Side-chain swaps in a minibinder against the toxin CcdB

The surface this binder covers on CcdB, a toxin from Azospirillaceae, is mostly loops and short stretches of strand. It presents leucine, valine, methionine and proline side chains, along with polar residues and exposed backbone that can form hydrogen bonds. The 86-residue binder meets it with several strands, a helix and the adjoining loops.

Target sequence: MRHLDVCINPDAAGSPDHPVPYLLVVQGDHVEVATSRVVIPLARLHPGSPVARELTPVVEVAGERLVVMSPLIAGIPVRDIGPAVASLTERHSEIRRAIDVLTGDF

Starting binder: SRFEIIEEKEDSLVVRRRMRVGGNDIDIIVEAFKNGLVIRKADIDGSKIESHALFPVDRPKSDEEVYDKARRVMNFLIDMFEDIFH

Computed backbone of the complex, before any changes:
Amino acid sequence: MRHLDVCINPDAAGSPDHPVPYLLVVQGDHVEVATSRVVIPLARLHPGSPVARELTPVVEVAGERLVVMSPLIAGIPVRDIGPAVASLTERHSEIRRAIDVLTGDF
Amino acid sequence: SRFEIIEEKEDSLVVRRRMRVGGNDIDIIVEAFKNGLVIRKADIDGSKIESHALFPVDRPKSDEEVYDKARRVMNFLIDMFEDIFH
């Protein structure tokens, strides 16, 4: 798995309606840690819910709108991360901005 | 109050909110430390996430500022989940 891969959340597997279907890998590719990754959970938006902030941007994966829940950024074991199914490399600047806001660089 | 204080420690404060939004069970725990560390835990329908060590530029310098930090972080998370899942 690589930087900005959108990975299956195994905790949501078997429940197609689970509110947190994906984990976004935000750990840089040059970081040589084999056993864990830094991720941000992606949550399904309720239709008509406009939650587009710099801290919690809205992205699209396979036609589905998702919220980047930056405040829930976490280092987790690689065994708790499912396979990559998409990439958000085209949204790199928005995701980096969200992390900057989270860490107090405003 | 939008949350309960569940533990008052010498160096930190622990607050909790349990909520059900759009059929999703959400359990939020926030621990704010005097050194500026904030731990955020969320259980979202069995998906458990613990976000560790974020050091904000504005470190709390009193028990009142630790409470205010915990309150602001918790209120933001409550608002975020209500906006996402309602």

All structures here are modeled, and every effect on binding is an estimate that no experiment has tested. Each swap goes into the working design, meaning the best one so far. Target residues are always labeled as the target's or CcdB's, and the rest belong to the binder.

1. H86Y changes the binder's last residue, which lies against CcdB S49 and makes a backbone hydrogen bond to CcdB H46. The predicted consequence for complex formation is essentially none, so H86 stays. The tyrosine rests on both of those residues and hydrogen-bonds to the backbone of CcdB G48, apparently trading one polar contact for a comparable one.

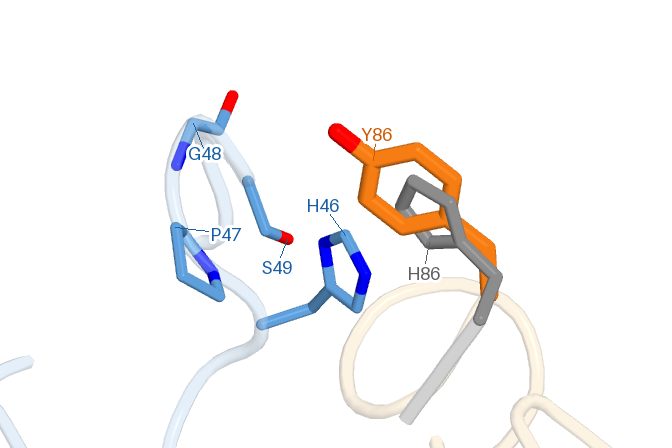
H86Y beside CcdB H46, G48 and S49, with the old side chain in gray, the new one in orange and target residues in blue. In every panel, a dashed line is a polar contact in that particular model; the description keeps to bonds found in a majority of the models.

2. A53L enlarges a strand 5 residue that has no steady contact with the target. In the working design, this swap seems strongly favorable to predicted binding, and it is carried forward. The leucine reaches CcdB I73 and L102, probably burying hydrophobic surface that alanine is too short to cover.

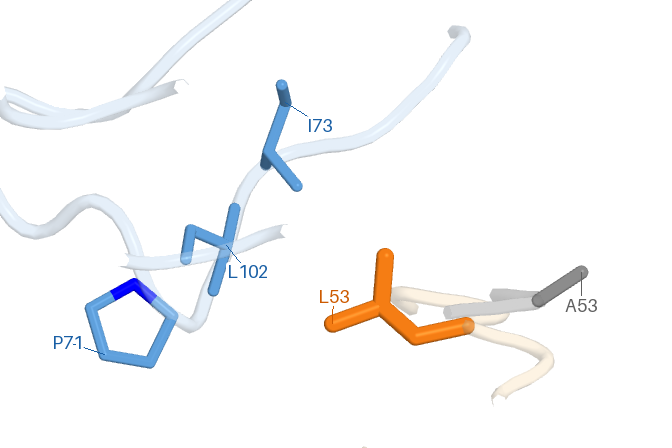
A53L with CcdB P71, I73 and L102.

3. A42E puts a glutamate on strand 4, where the alanine sits against CcdB L72. The A42E variant is predicted to bind far worse and is dropped. No reliable bound arrangement emerges, so there are no new contacts to read. A likely cause is that a long, charged side chain has neither room nor access to water against that leucine.

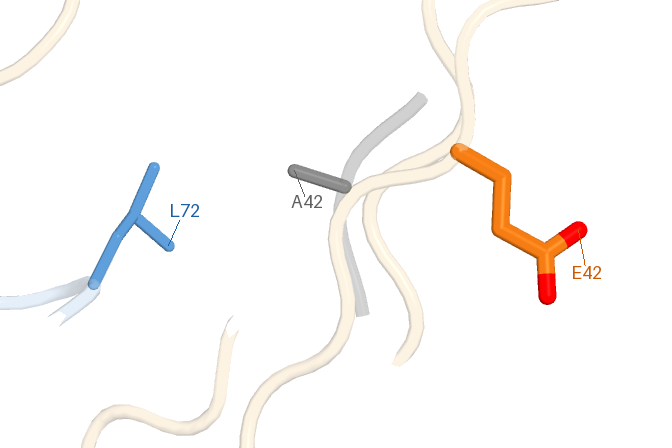
A42E laid onto the earlier design's pose, next to CcdB L72.

4. F55M changes a loop residue that leans on CcdB T103. The swap appears to improve modeled binding and joins the working design. Methionine touches the same threonine, so the contacts alone don't explain the gain. Its flexible chain may settle there more easily than a rigid ring does.

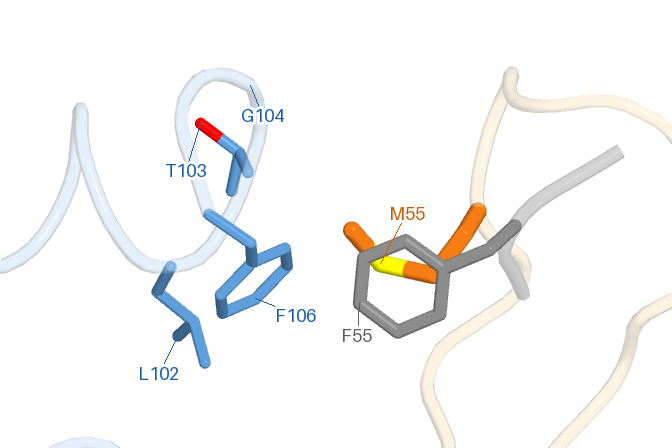
F55M with CcdB L102, T103, G104 and F106.

5. D83G removes a side chain near the end of the helix that, in the working design, forms a salt bridge with CcdB R53. Compared with that design, it produces much looser predicted binding, so D83 stays. Glycine makes a backbone hydrogen bond to CcdB S49, and K69 gains a salt bridge to CcdB D105, but K48 loses its backbone hydrogen bond to CcdB D11. Losing the original charge pair and making the helix more flexible probably both contribute.

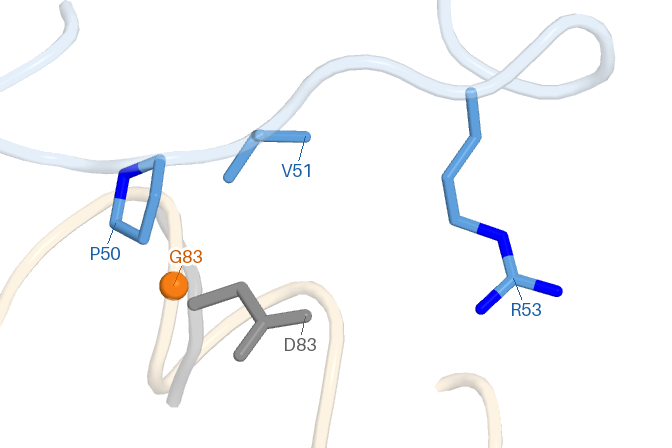
D83G with CcdB P50, V51 and R53.

6. S47R replaces a strand 5 serine that hydrogen-bonds to CcdB N9. The computed effect on complex formation is a large loss, and the serine is retained. The model cannot place this binder with confidence. Arginine is presumably too long for a spot where a short hydroxyl side chain already reaches its partner.

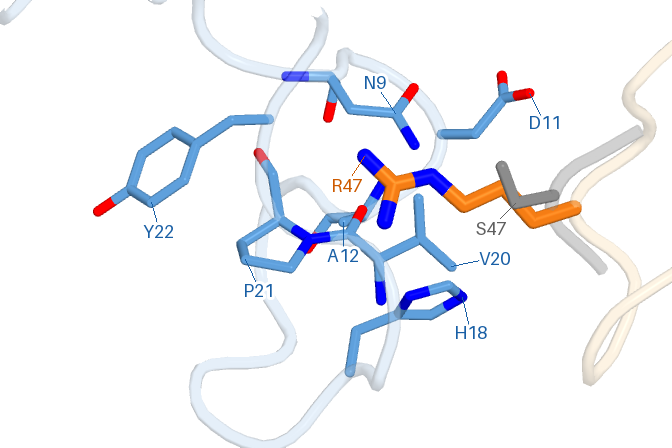
S47R superimposed on the earlier design's pose, among CcdB N9, D11, H18 and V20.

7. S51A takes the hydroxyl off a strand 5 residue that touches CcdB L72 and hydrogen-bonds to the backbone of CcdB I73. It seems highly unfavorable to modeled binding and is not kept. Alanine still touches the leucine but cannot make that bond. The K48 bond to CcdB D11 and the L53 contact with CcdB I73 also disappear, suggesting that the hydroxyl helps align the whole strand.

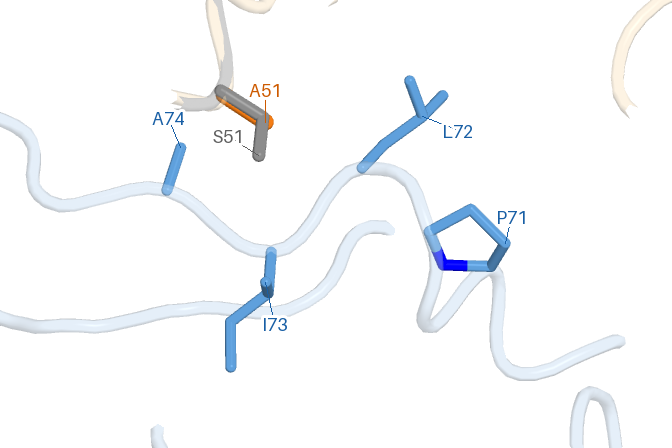
S51A with CcdB P71, L72, I73 and A74.

8. H86F returns to the terminal histidine, which now both touches and hydrogen-bonds to CcdB S49. This variant is expected to bind worse, so histidine remains. Phenylalanine lies against CcdB H46 with no hydrogen bond. K69 picks up polar contacts with CcdB D105 and F106, while K48 loses its bond to CcdB D11. Since tyrosine is tolerated, the missing polar group is a likelier cause than ring size.

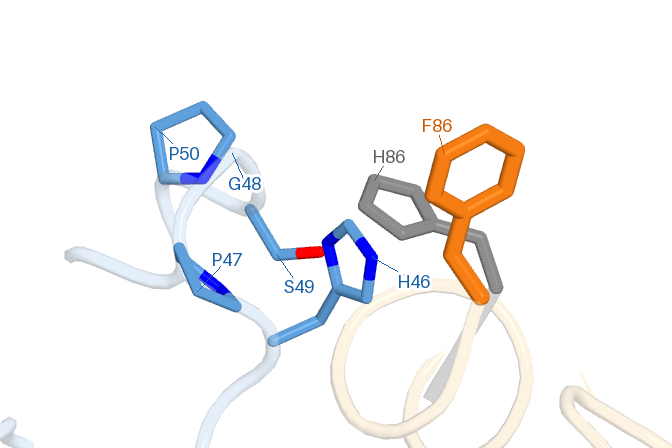
H86F with CcdB H46, G48, S49 and P50.

9. R40V shortens a strand 4 residue that rests on CcdB P71. It appears to impair predicted binding and is set aside. Valine only grazes CcdB L72, and L53 and M55 lose touch with CcdB I73 and T103, respectively. Arginine's reach may help keep this side of the sheet seated.

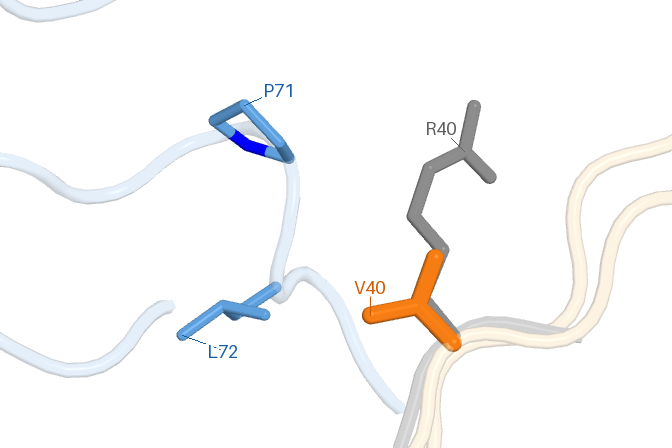
R40V with CcdB P71 and L72.

10. A42V adds a little hydrophobic bulk to the alanine facing CcdB L72. Relative to the working design, it gives far looser computed binding, and A42 stays. Despite being larger, valine hardly contacts that leucine. R40 gains a bond to the backbone of CcdB P71, S51 shifts from CcdB L72 to A74, and L53 leaves CcdB I73 and L102. Taken with A42E, this suggests a tight space where extra volume pushes the sheet out of position.

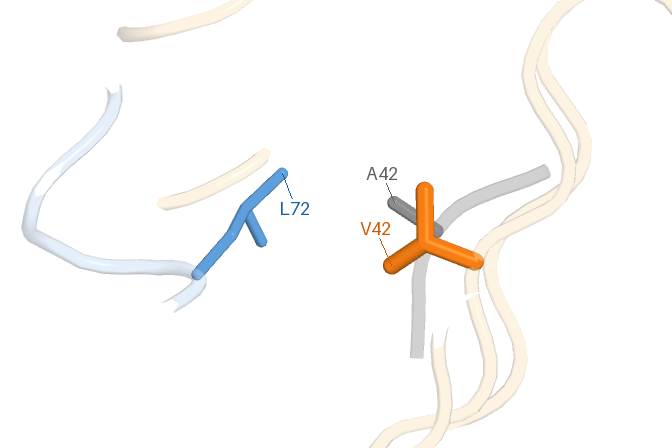
A42V next to CcdB L72.

11. D83P puts proline in place of the helix aspartate that pairs with CcdB R53. For complex formation, the prediction is a large loss, so the swap is discarded. There is no dependable model of the complex. Like glycine, proline gives up the salt bridge, and because it lacks a backbone NH it may also distort the helix.

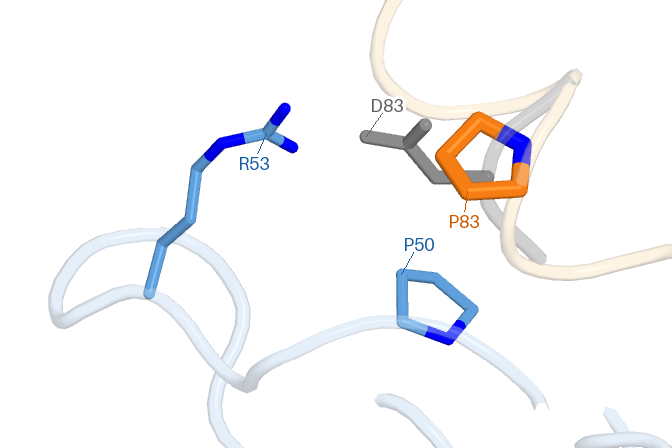
D83P laid onto the earlier design's pose, near CcdB P50 and R53.

12. M55Y and M80L come together. M55 touches CcdB T103 from its loop, while M80 spans CcdB T56, M69 and P71 from the helix. The pair seems very unfavorable to predicted binding, and both methionines stay. No convincing pose results. Tyrosine may be too bulky, or branched leucine may fit where methionine lies only poorly, but the effects cannot be separated.

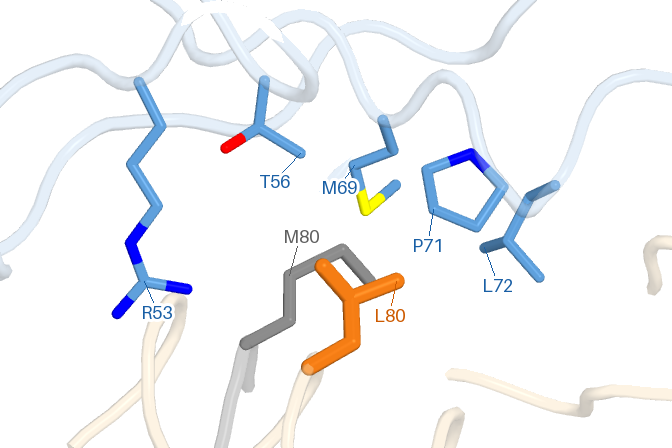
M80L with CcdB T56, M69, P71 and L72.

13. D45P changes a loop residue that touches CcdB H18 and P19 and makes a backbone hydrogen bond to that histidine. The D45P variant binds far worse in the prediction and is dropped. Its position on the target is uncertain. Proline restricts the backbone and cannot donate a hydrogen bond, either of which could upset the pairing of these loops.

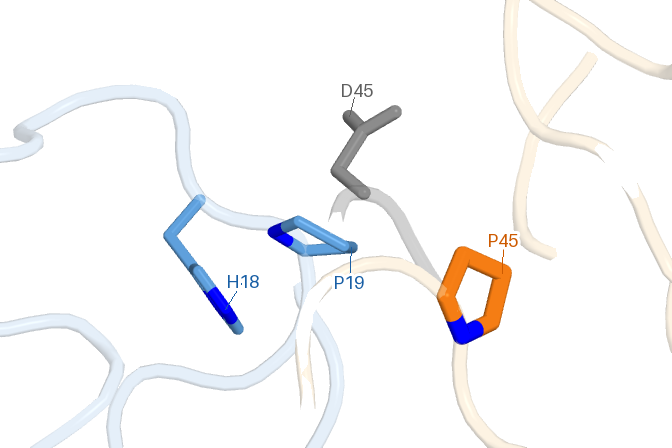
D45P with CcdB H18 and P19.

14. D45E and F76L combine a change at that same loop aspartate, beside CcdB H18 and P19, with one at a helix residue lying on CcdB L55 and P71. Together they appear to improve computed binding, and both are carried forward. Each new residue keeps its predecessor's contacts, while M80 adds CcdB L72 and I84 gains a backbone hydrogen bond to CcdB S49. A smaller residue at 76 might let the helix sit closer, but neither swap can be credited alone.

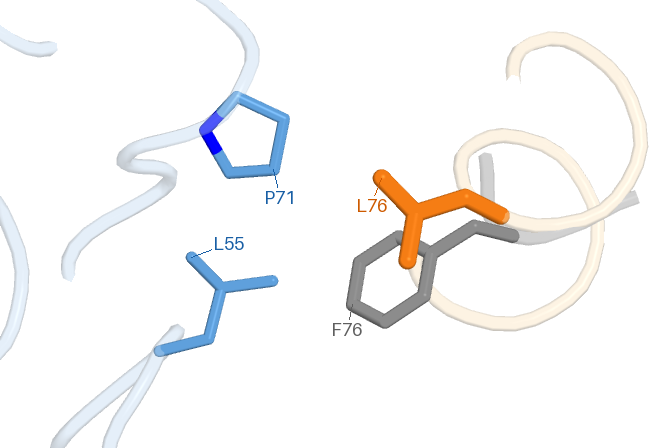
F76L with CcdB L55 and P71.

15. F81H alters a helix residue whose ring contacts CcdB M69 and L72. Against the working design, it produces much weaker predicted binding, so F81 stays. The modeling settles on no trustworthy complex. Histidine is smaller and more polar, and burying its nitrogens against hydrophobic side chains is probably costly.

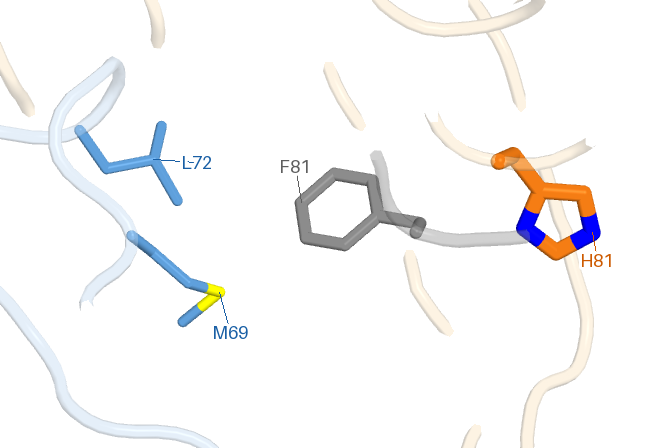
F81H superimposed on the earlier design's pose, with CcdB M69 and L72.

16. R40W replaces the strand 4 arginine, which at this stage hydrogen-bonds to the backbone of CcdB P71. The modeled consequence is a large loss of binding, and arginine is retained. Tryptophan keeps that bond and also lies against the proline, while I84 loses contact with CcdB A43. These modest changes don't account for so large a drop.

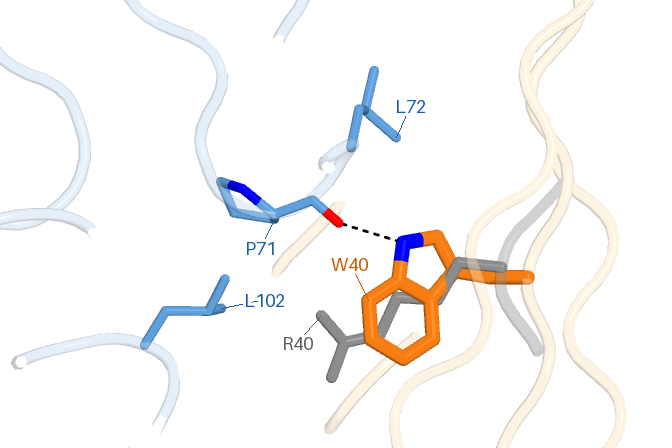
R40W with CcdB P71, L72 and L102.

17. R40N and I44M both fall on strand 4. R40 bonds to the backbone of CcdB P71, and I44 covers CcdB P19 and V20 while making a backbone hydrogen bond to CcdB H18. The combination seems unfavorable to predicted binding, and neither is kept. Those hydrogen bonds survive, but methionine trades CcdB P19 for CcdB M69 and L72. S51 gains a bond to the backbone of CcdB P71, F81 loses CcdB L72, and K48 loses CcdB D11. Methionine may be crowding F81, though the asparagine could equally be responsible.

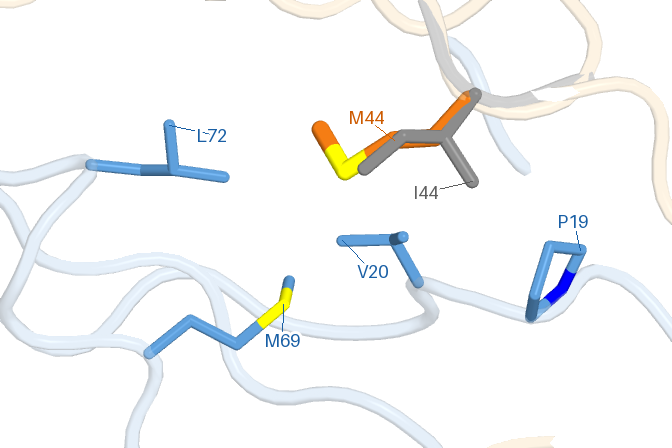
I44M with CcdB P19, V20, M69 and L72.

18. E45L puts a hydrophobic residue at the loop position touching CcdB H18 and P19. This variant is predicted to bind worse, so E45 stays. Leucine keeps the proline contact and the backbone bond to the histidine, but no longer rests against that histidine, and the K48 bond to CcdB D11 is lost. An acidic side chain probably suits the histidine and the surrounding water better.

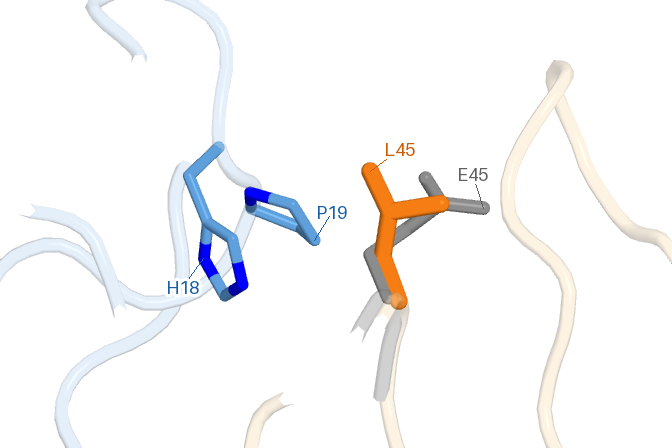
E45L with CcdB H18 and P19.

19. L53H changes the strand 5 leucine, which now contacts CcdB L102. It appears to impair modeled binding, and leucine remains. Histidine reaches the same residue, so the difference is likely chemical: a polar ring gains less than leucine does from burial against a hydrophobic partner.

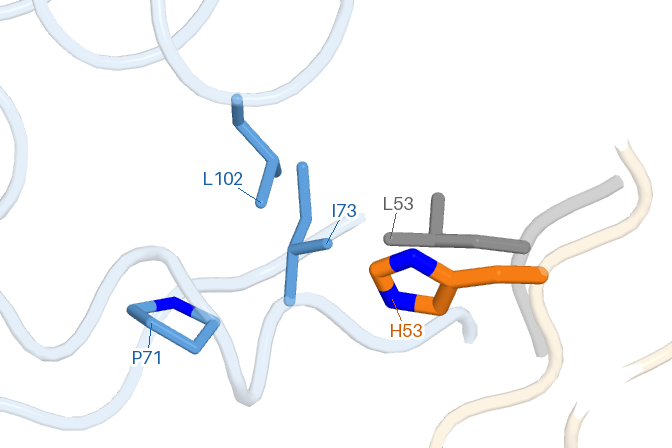
L53H with CcdB P71, I73 and L102.

The best design overall is design 14, which carries D45E, A53L, F55M and F76L. Its interface is modeled with confidence, and it is predicted to bind far better than the start.

Final binder: SRFEIIEEKEDSLVVRRRMRVGGNDIDIIVEAFKNGLVIRKADIEGSKIESHLLMPVDRPKSDEEVYDKARRVMNLLIDMFEDIFH

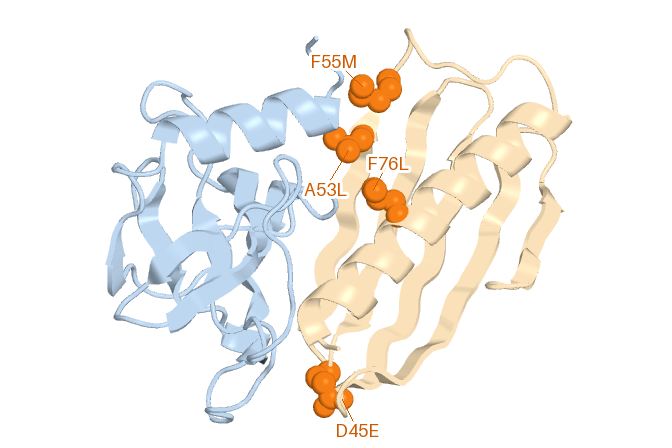
The whole final complex, with CcdB in pale blue, the binder in pale orange and the side chains that differ from the start as orange spheres.

So what does this target want? The predictions favor hydrophobic cover over CcdB M69, P71, L72 and their neighbors, supplied by I49 on the sheet and L76, L77, M80, F81 and I84 on the helix. Size has to match the space. Leucine at 53 extends that cover to CcdB L102 and outperforms both alanine and histidine, whereas position 42 does best as alanine. Beside CcdB T103, methionine at 55 is preferred to phenylalanine.

Around that patch, the models favor specific polar groups: serine at 47 for CcdB N9, serine at 51 for the backbone of CcdB I73, arginine at 40 by CcdB P71, and aspartate at 83 for CcdB R53. Positions 44 and 45 make backbone hydrogen bonds to CcdB H18, with an acidic side chain preferred at 45. At 86, a ring that can hydrogen-bond, either histidine or tyrosine, serves about equally well.

The predictions argue against added bulk at 42 or 47, valine or tryptophan at 40, histidine at the hydrophobic positions 53 and 81, proline at 45, glycine or proline at 83, and removing the hydroxyl at 51.